# Two Helices on a LysM-Type Domain: Replacements from D38E to K28R

## The starting design and how it sat

Our target was a LysM/phospholipid-binding domain protein from unclassified Oxalobacteraceae. The binder was a 66-residue miniprotein.

Target sequence: MRVISFRNDAGDQLVDWTSAAASTPDDIHRLEREMEQALVDLLQRRQLASADLVIAFDSGTATVTLAGPVADQTLREKIILSCGNVQGVCLVVDLLDVPPSMHSRLYTVRAGDTLSSIAVSVYGDASQYRRIFEANQPMLSDPAQVYPGLMLRLPA

Starting design: GITFEEAIELFKKFLERKYKKSGGYGYKPDFDLDNEIDRSALKVYVRMKEKQGEKFSFTEEEKKLL

The two are predicted to dock like this:
Amino acid sequence: MRVISFRNDAGDQLVDWTSAAASTPDDIHRLEREMEQALVDLLQRRQLASADLVIAFDSGTATVTLAGPVADQTLREKIILSCGNVQGVCLVVDLLDVPPSMHSRLYTVRAGDTLSSIAVSVYGDASQYRRIFEANQPMLSDPAQVYPGLMLRLPA
Amino acid sequence: GITFEEAIELFKKFLERKYKKSGGYGYKPDFDLDNEIDRSALKVYVRMKEKQGEKFSFTEEEKKLL
Repeated sequence: MRVISFRNDAGDQLVDWTSAAASTPDDIHRLEREMEQALVDLLQRRQLASADLVIAFDSGTATVTLAGPVADQTLREKIILSCGNVQGVCLVVDLLDVPPSMHSRLYTVRAGDTLSSIAVSVYGDASQYRRIFEANQPMLSDPAQVYPGLMLRLPA
Repeated sequence: GITFEEAIELFKKFLERKYKKSGGYGYKPDFDLDNEIDRSALKVYVRMKEKQGEKFSFTEEEKKLL
């Protein structure tokens, strides 16, 4: 089964989990529903939402599960990265259904990386940082806003 | 409706189709009912199929597994 690992201390902060360890099972389930709704809202703000998308969050395994039809591979990858680059998410289980297509390479930002340095490493050309930036919009709003633990898609 | 055993088989086929569609990208399909992540994935797959109009016939004990 395709499971993609993410740094749970990187990315967007959507729900505050700091008190969850002392919470009742009912409070935990409420926070999980809040997380699921926050993920839907995030995707809507980024114009990545689909009416047929199913999103579930399990706090015990820190896992987001994504299912449903998606129009193309680019949209699928942007949904996965938007949901996985969220604080408190360790895993994304990808049950999204797309037509057959080519995949992008996934890359987790390391300390000291810039999009330019990644572009040199991957493409041999620092100016290709724009390709990386565009491939990760709208999750990235600024090409300088990368930090360790953020996962990016690298276009072929 | 679709029984629990049939749902597992449909889910395994779904995972294999996704793996083939990807040209072998990601994990080789492997479903383990004892694995918490795999059970949660099956639950979400069933929810997706119900949303699409499929009907499932699980016992109460089977529903508790998910």

No laboratory measurement stood behind any of this: a structure prediction model supplied the poses, and its own rating of the interface decided how each effect was called.

The starting binder laid two helices on the target. On helix 1, F11 and F14 packed against the target's L95, and L15 sat on its M1. Further along, K18 paired with the target's D94 but lay near its R76, a like charge, while K21 paired with D97. On helix 2, I37 covered the target's T61 and L91, D38 and A41 met M1, V44 met T65 and L95, and M48 met A67. At the far end, the side chain of K51 hydrogen-bonded to the backbone of A51. In the loop between the helices, Y25 reached the target's R2 and H103.

Each trial was judged against the best design so far, which I'll call the reference. Try guessing each outcome from the heading.

## Trial 1: D38E, helix 2

Following D38E, this binder was predicted to bind the target less tightly, so the reference stayed as it was. D38 had packed against the target's M1, and E38 still did. The charge was unchanged and the side chain was only one carbon longer. Perhaps that extra length fitted less well, but the contacts don't show it.

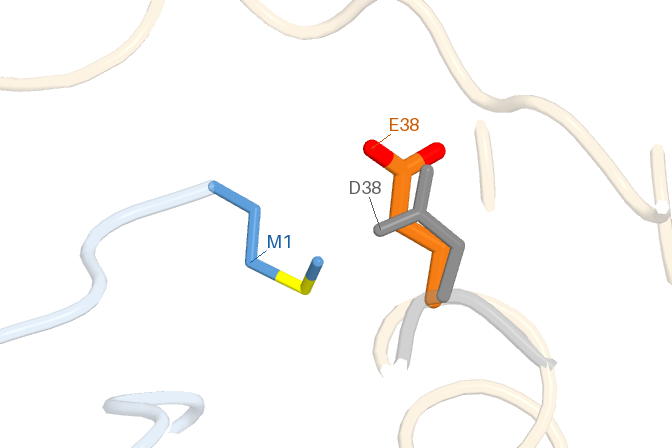
Close-up of D38E beside the target's M1, with the old side chain in gray, the new one in orange and the target's residue in blue. In every panel, a dashed line is a polar contact in that particular model; the description keeps to bonds found in a majority of the models.

## Trial 2: K51L, helix 2

With K51L applied, binding to the target was presumably reduced, and the replacement was dropped. The lysine's side chain had hydrogen-bonded to the backbone of the target's A51. Leucine cannot form that bond, and it made only a glancing contact with V54. The likely reason is a polar contact lost with little gained in return.

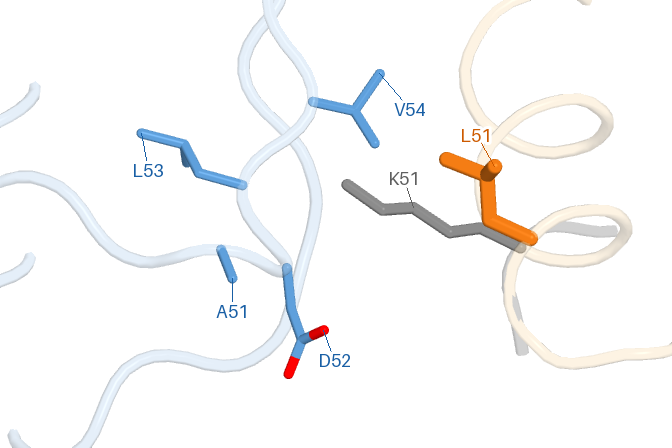
Close-up of K51L, with the target's A51, D52, L53 and V54.

## Trial 3: S40N, helix 2

Incorporating S40N was predicted to boost affinity, and N40 was carried forward into the reference. S40 had no steady contact with the target. N40 lightly touched the target's D58 and T61. A longer polar side chain plausibly suits those polar neighbors, though such a light contact explains the gain only in part.

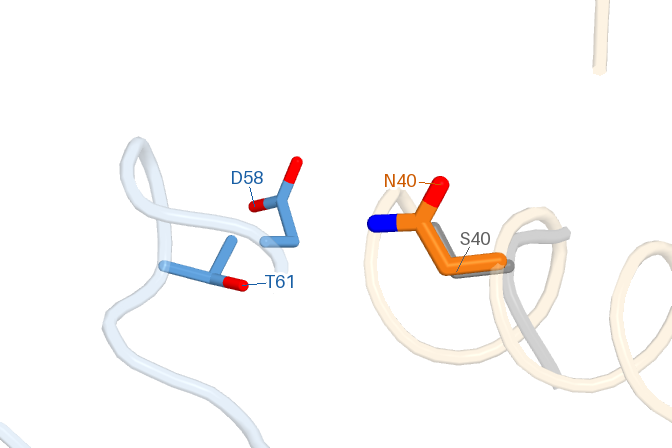
Close-up of S40N, with the target's D58 and T61.

## Trial 4: R47Y, helix 2

R47Y on the target: a probable impairment, and R47 was kept. The arginine had only brushed the target's V54, I55 and A56, whereas Y47 packed more firmly on V54. Meanwhile, the hydrogen bond from K51 to the backbone of A51 disappeared. That loss may have outweighed the new packing.

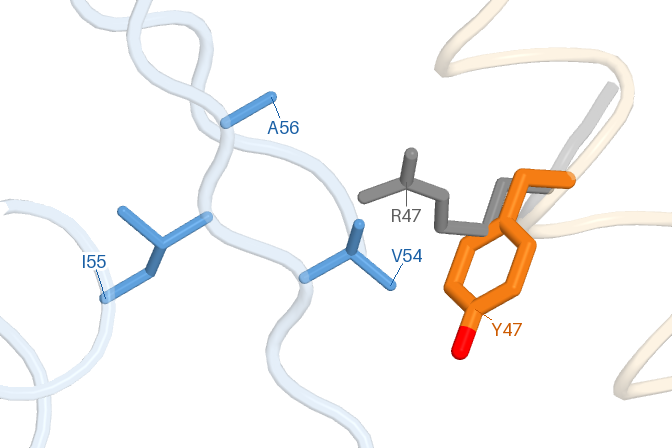
Close-up of R47Y, with the target's V54, I55 and A56.

## Trial 5: I37T, helix 2

The binder bearing I37T was predicted to engage the target less tightly than the reference did, so I37 remained. Isoleucine had packed on the target's T61 and L91. Threonine, smaller and more polar, made only light contact with T61, T63 and V93. The probable cost was lost hydrophobic packing.

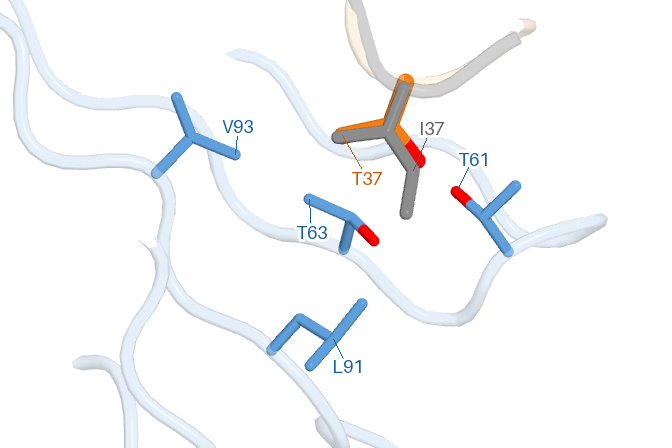
Close-up of I37T, with the target's T61, T63, L91 and V93.

## Trial 6: F14H, helix 1

Following F14H, this binder was predicted to bind the target much less tightly, and the reference was unchanged. F14 had packed on the target's L95; H14 only grazed it. The salt bridge between the binder's K18 and the target's D94 was lost as well. A polar ring is probably a poor partner for leucine, though the lost salt bridge may have contributed.

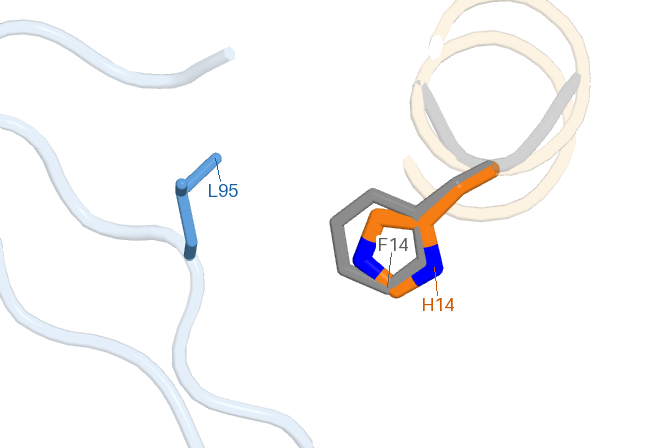
Close-up of F14H at the target's L95, with the old binder laid onto the new pose.

## Trial 7: I37S, helix 2

With I37S applied, binding to the target was presumably much reduced, so I37 stayed again. This time the model could not place the binder with confidence, which leaves no new contacts to read. Serine is small and polar, so it probably could not replace the isoleucine's packing on the target's T61 and L91.

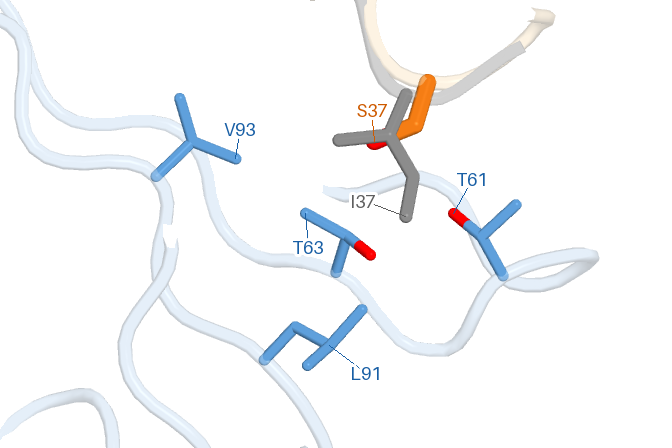
Close-up of I37S, with the target's T61, T63, L91 and V93.

## Trial 8: M48L, helix 2

Incorporating M48L was predicted not to alter affinity, and the reference kept its methionine. M48 had packed on the target's A67 and G68. L48 held both contacts and added V54. The two side chains are similar in size and both hydrophobic, which probably explains the even result.

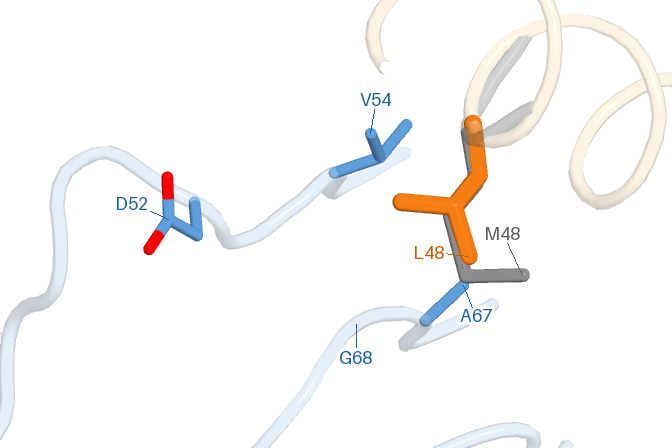
Close-up of M48L, with the target's D52, V54, A67 and G68.

## Trial 9: A41W, helix 2

A41W on the target: a probable impairment, and a large one, so the alanine stayed. A41 had packed on the target's M1. With tryptophan there, no pose could be trusted. The likeliest reason is size: a bulky side chain had replaced one of the smallest.

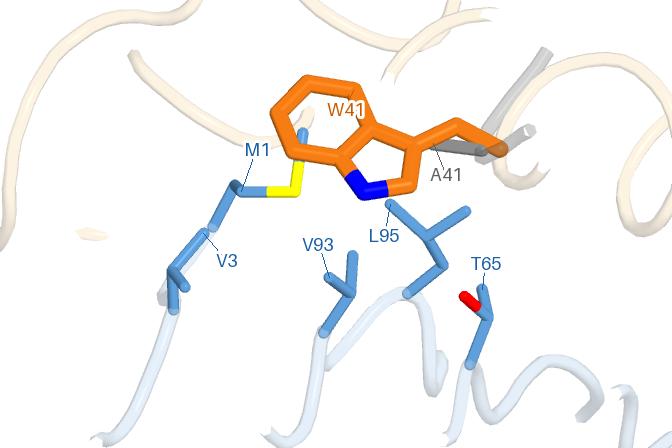
Close-up of A41W, with the target's M1, V3, T65, V93 and L95.

## Trial 10: F31Y, loop

The binder bearing F31Y was predicted to engage the target as tightly as the reference did, and F31 was retained. Neither the phenylalanine nor the tyrosine made a steady contact with the target. A hydroxyl added away from the interface would be expected to matter little.

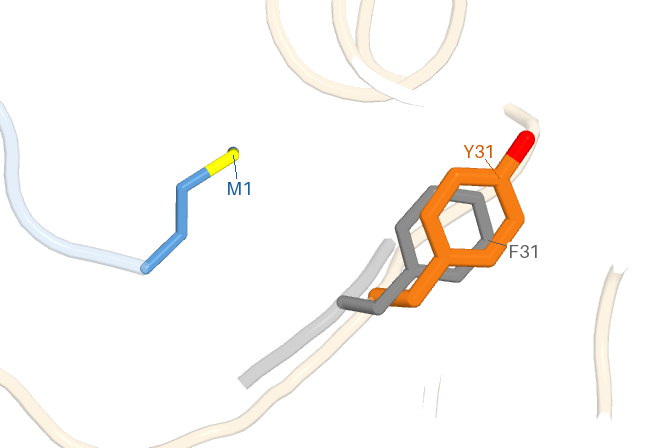
Close-up of F31Y, with the target's M1.

## Trial 11: D30Y, loop

Following D30Y, this binder was predicted to bind the target less tightly, so D30 stayed. The aspartate's side chain had hydrogen-bonded to the backbone of the target's M1, and Y30 made no steady contact. Three hydrogen bonds appeared elsewhere: Y27 to the target's R76, K28 to M1, backbone to backbone, and K51 to the backbone of L53. However, K18 lost its salt bridge with D94. Losing the aspartate's bond and that salt bridge may have cost more than the new bonds returned.

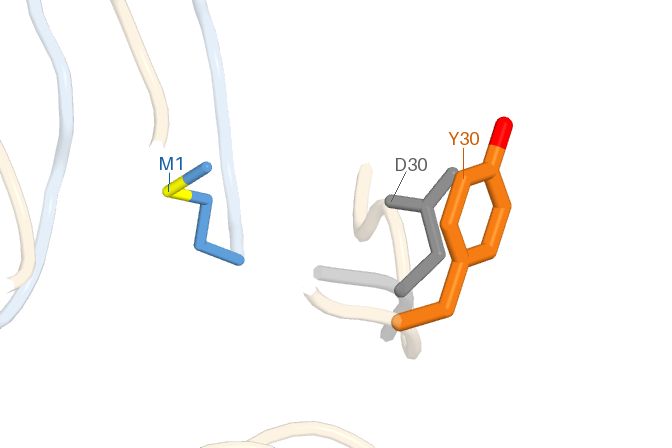
Close-up of D30Y, with the target's M1.

## Trial 12: K18M, helix 1

With K18M applied, binding to the target was presumably enhanced, and M18 joined N40 in the reference. The lysine had done several things at once. It paired with the target's D94, packed on L95 and hydrogen-bonded to the backbone of L96, but it also sat near the like charge of R76. M18 gave all of that up and packed on D97. Elsewhere, K21 gained a hydrogen bond to the backbone of V98, and K51 gained one to the backbone of L53. Relief from the repulsion by R76 may have helped, along with the new bonds, but the contacts cannot separate these effects.

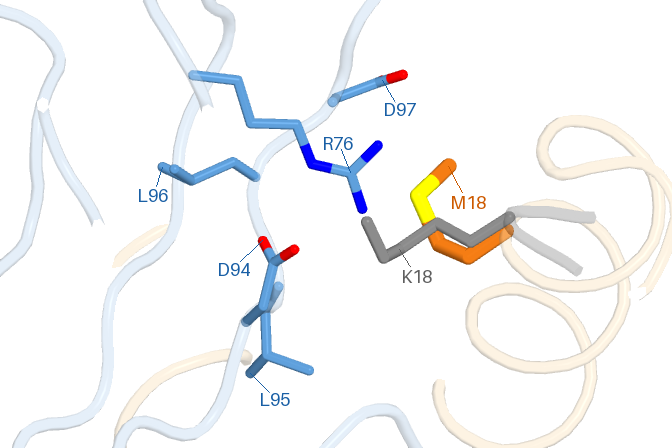
Close-up of K18M, with the target's R76, D94, L95, L96 and D97.

## Trial 13: A41F, helix 2

Incorporating A41F was predicted to reduce affinity greatly, and the alanine was kept. As with tryptophan, the model gave no dependable pose. Phenylalanine is also far larger than alanine, so crowding beside the target's M1 remains the simplest inference.

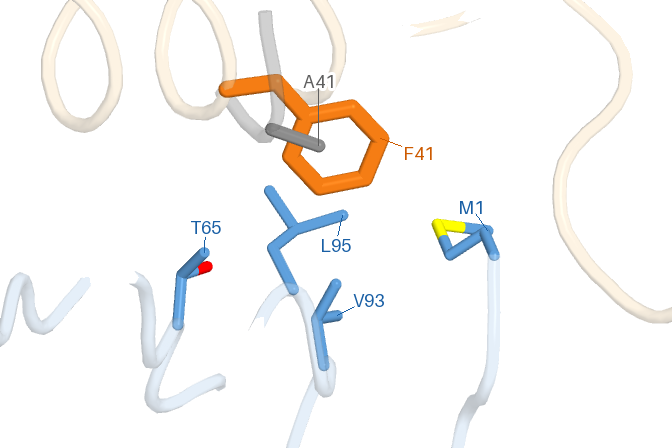
Close-up of A41F, with the target's M1, T65, V93 and L95.

## Trial 14: L15H, helix 1

L15H on the target: a probable impairment, again a large one, so L15 stayed. The leucine had packed on the target's M1. H15 packed on M1 and R2, and its side chain hydrogen-bonded to the backbone of both. Nearby, the binder's backbone gained bonds too: K21 to the backbone of S101, S22 to R76 and G23 to R2. The longer list of contacts did not rescue the design, perhaps because a polar ring had replaced a greasy side chain.

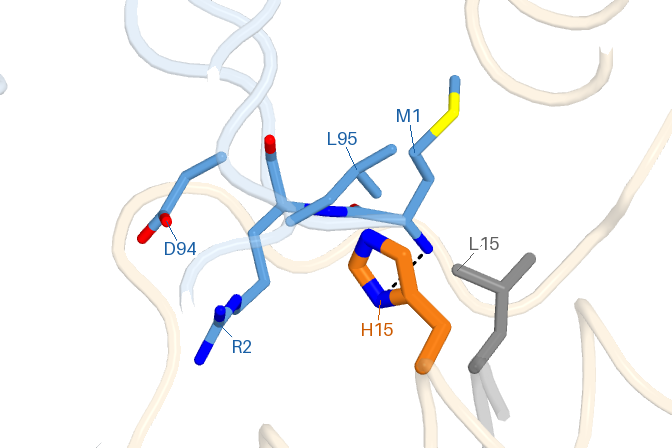
Close-up of L15H, with the target's M1, R2, D94 and L95.

## Trial 15: S22N, helix 1

The binder bearing S22N was predicted to engage the target as tightly as the reference did, and S22 was kept. The serine had no steady contact. N22 formed a hydrogen bond to the target's R76, yet that brought no predicted benefit. One polar bond may simply have been worth too little to register.

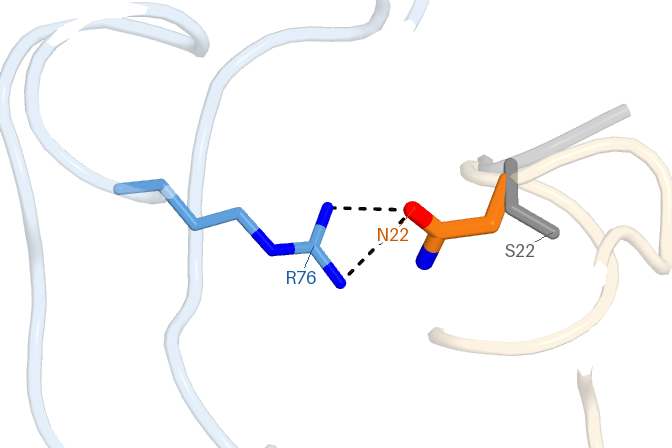
Close-up of S22N, with the target's R76.

## Trial 16: F11M, helix 1

Following F11M, this binder was predicted to bind the target less tightly, so the phenylalanine stayed. Both side chains packed on the target's L95, so the listed contacts don't explain the loss. The missing aromatic ring may be part of it.

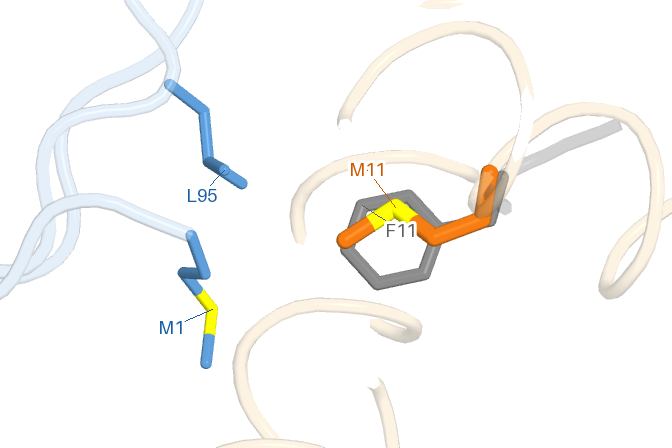
Close-up of F11M, with the target's M1 and L95.

## Trial 17: V44H, helix 2

With V44H applied, binding to the target was presumably much reduced, and V44 was retained. The valine had packed on the target's V54 and T65. No reliable pose came back for H44. Its larger, more polar side chain was probably unsuited to a spot that valine had filled.

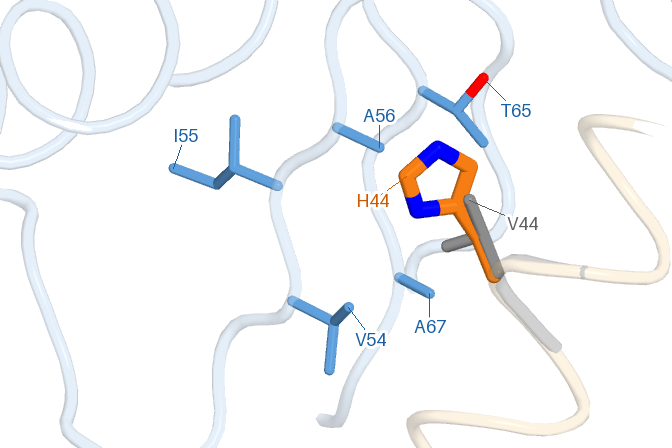
Close-up of V44H laid onto the earlier design's pose, with the target's V54, I55, A56, T65 and A67.

## Trial 18: L15Y, helix 1

Incorporating L15Y was predicted to reduce affinity, and L15 held its place. Like histidine, Y15 packed on the target's M1 and R2 and hydrogen-bonded to the backbone of both. Once more, those additions did not compensate for losing the leucine, which hints that a purely aliphatic side chain suits this spot better.

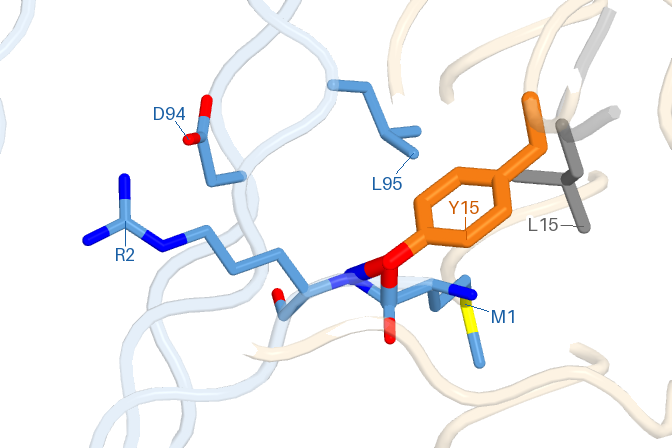
Close-up of L15Y, with the target's M1, R2, D94 and L95.

## Trial 19: K28R, loop

K28R on the target: a probable wash, so the lysine stayed. K28 had lightly touched the target's M1. R28 formed a backbone-to-backbone hydrogen bond with M1, and Y27 gained a bond to R76. The positive charge was preserved, which may be why so little changed.

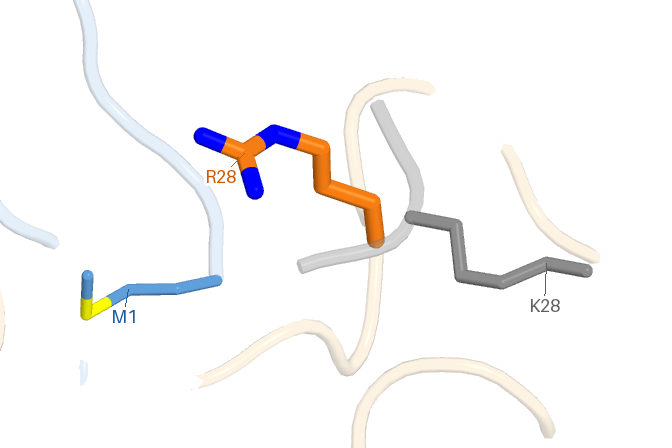
Close-up of K28R, with the target's M1.

## The final design

The overall best was the starting design carrying S40N and K18M, predicted to bind far more tightly than the start.

Final design: GITFEEAIELFKKFLERMYKKSGGYGYKPDFDLDNEIDRNALKVYVRMKEKQGEKFSFTEEEKKLL

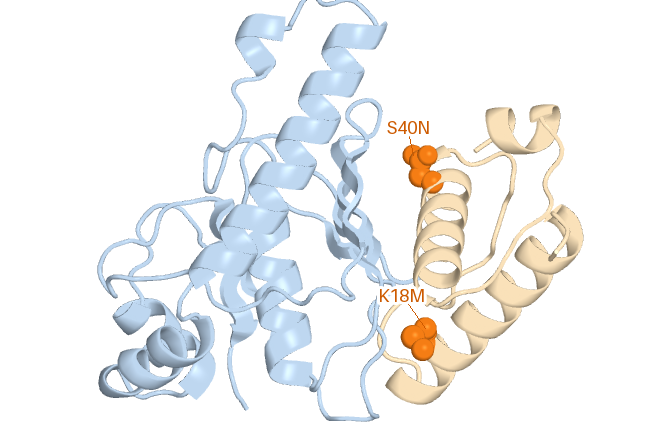
The whole final complex, with the target in pale blue, the binder in pale orange and the side chains that differ from the start as orange spheres.

## What this target wants from a binder

The predictions favor a greasy face on helix 1: phenylalanine at 11 and 14 against the target's L95, and leucine at 15 against M1. Polar rings at 14 and 15 fared badly, even when those at 15 added hydrogen bonds. At 18, uncharged methionine was favored over lysine near R76.

On helix 2, they favor isoleucine at 37, with its full hydrophobic bulk over T61 and L91, and valine at 44 over V54 and T65. Position 48 accepted methionine or leucine. Position 41 favored alanine, and large aromatics there are best avoided. Asparagine was favored over serine at 40, near D58 and T61.

Some polar positions also counted. The predictions favor aspartate at 38 and 30, both near M1, and lysine at 51, which can reach the backbone of A51 and L53. Arginine at 47 was favored over tyrosine. K21, paired with D97, was never varied, so keeping it is only a cautious default.

The broader lesson is to keep hydrophobic side chains over L95, M1, L91 and V54, and to respect tight spots. An extra hydrogen bond is no guarantee of a better binder: at 15, 22 and 28, new ones brought no predicted gain.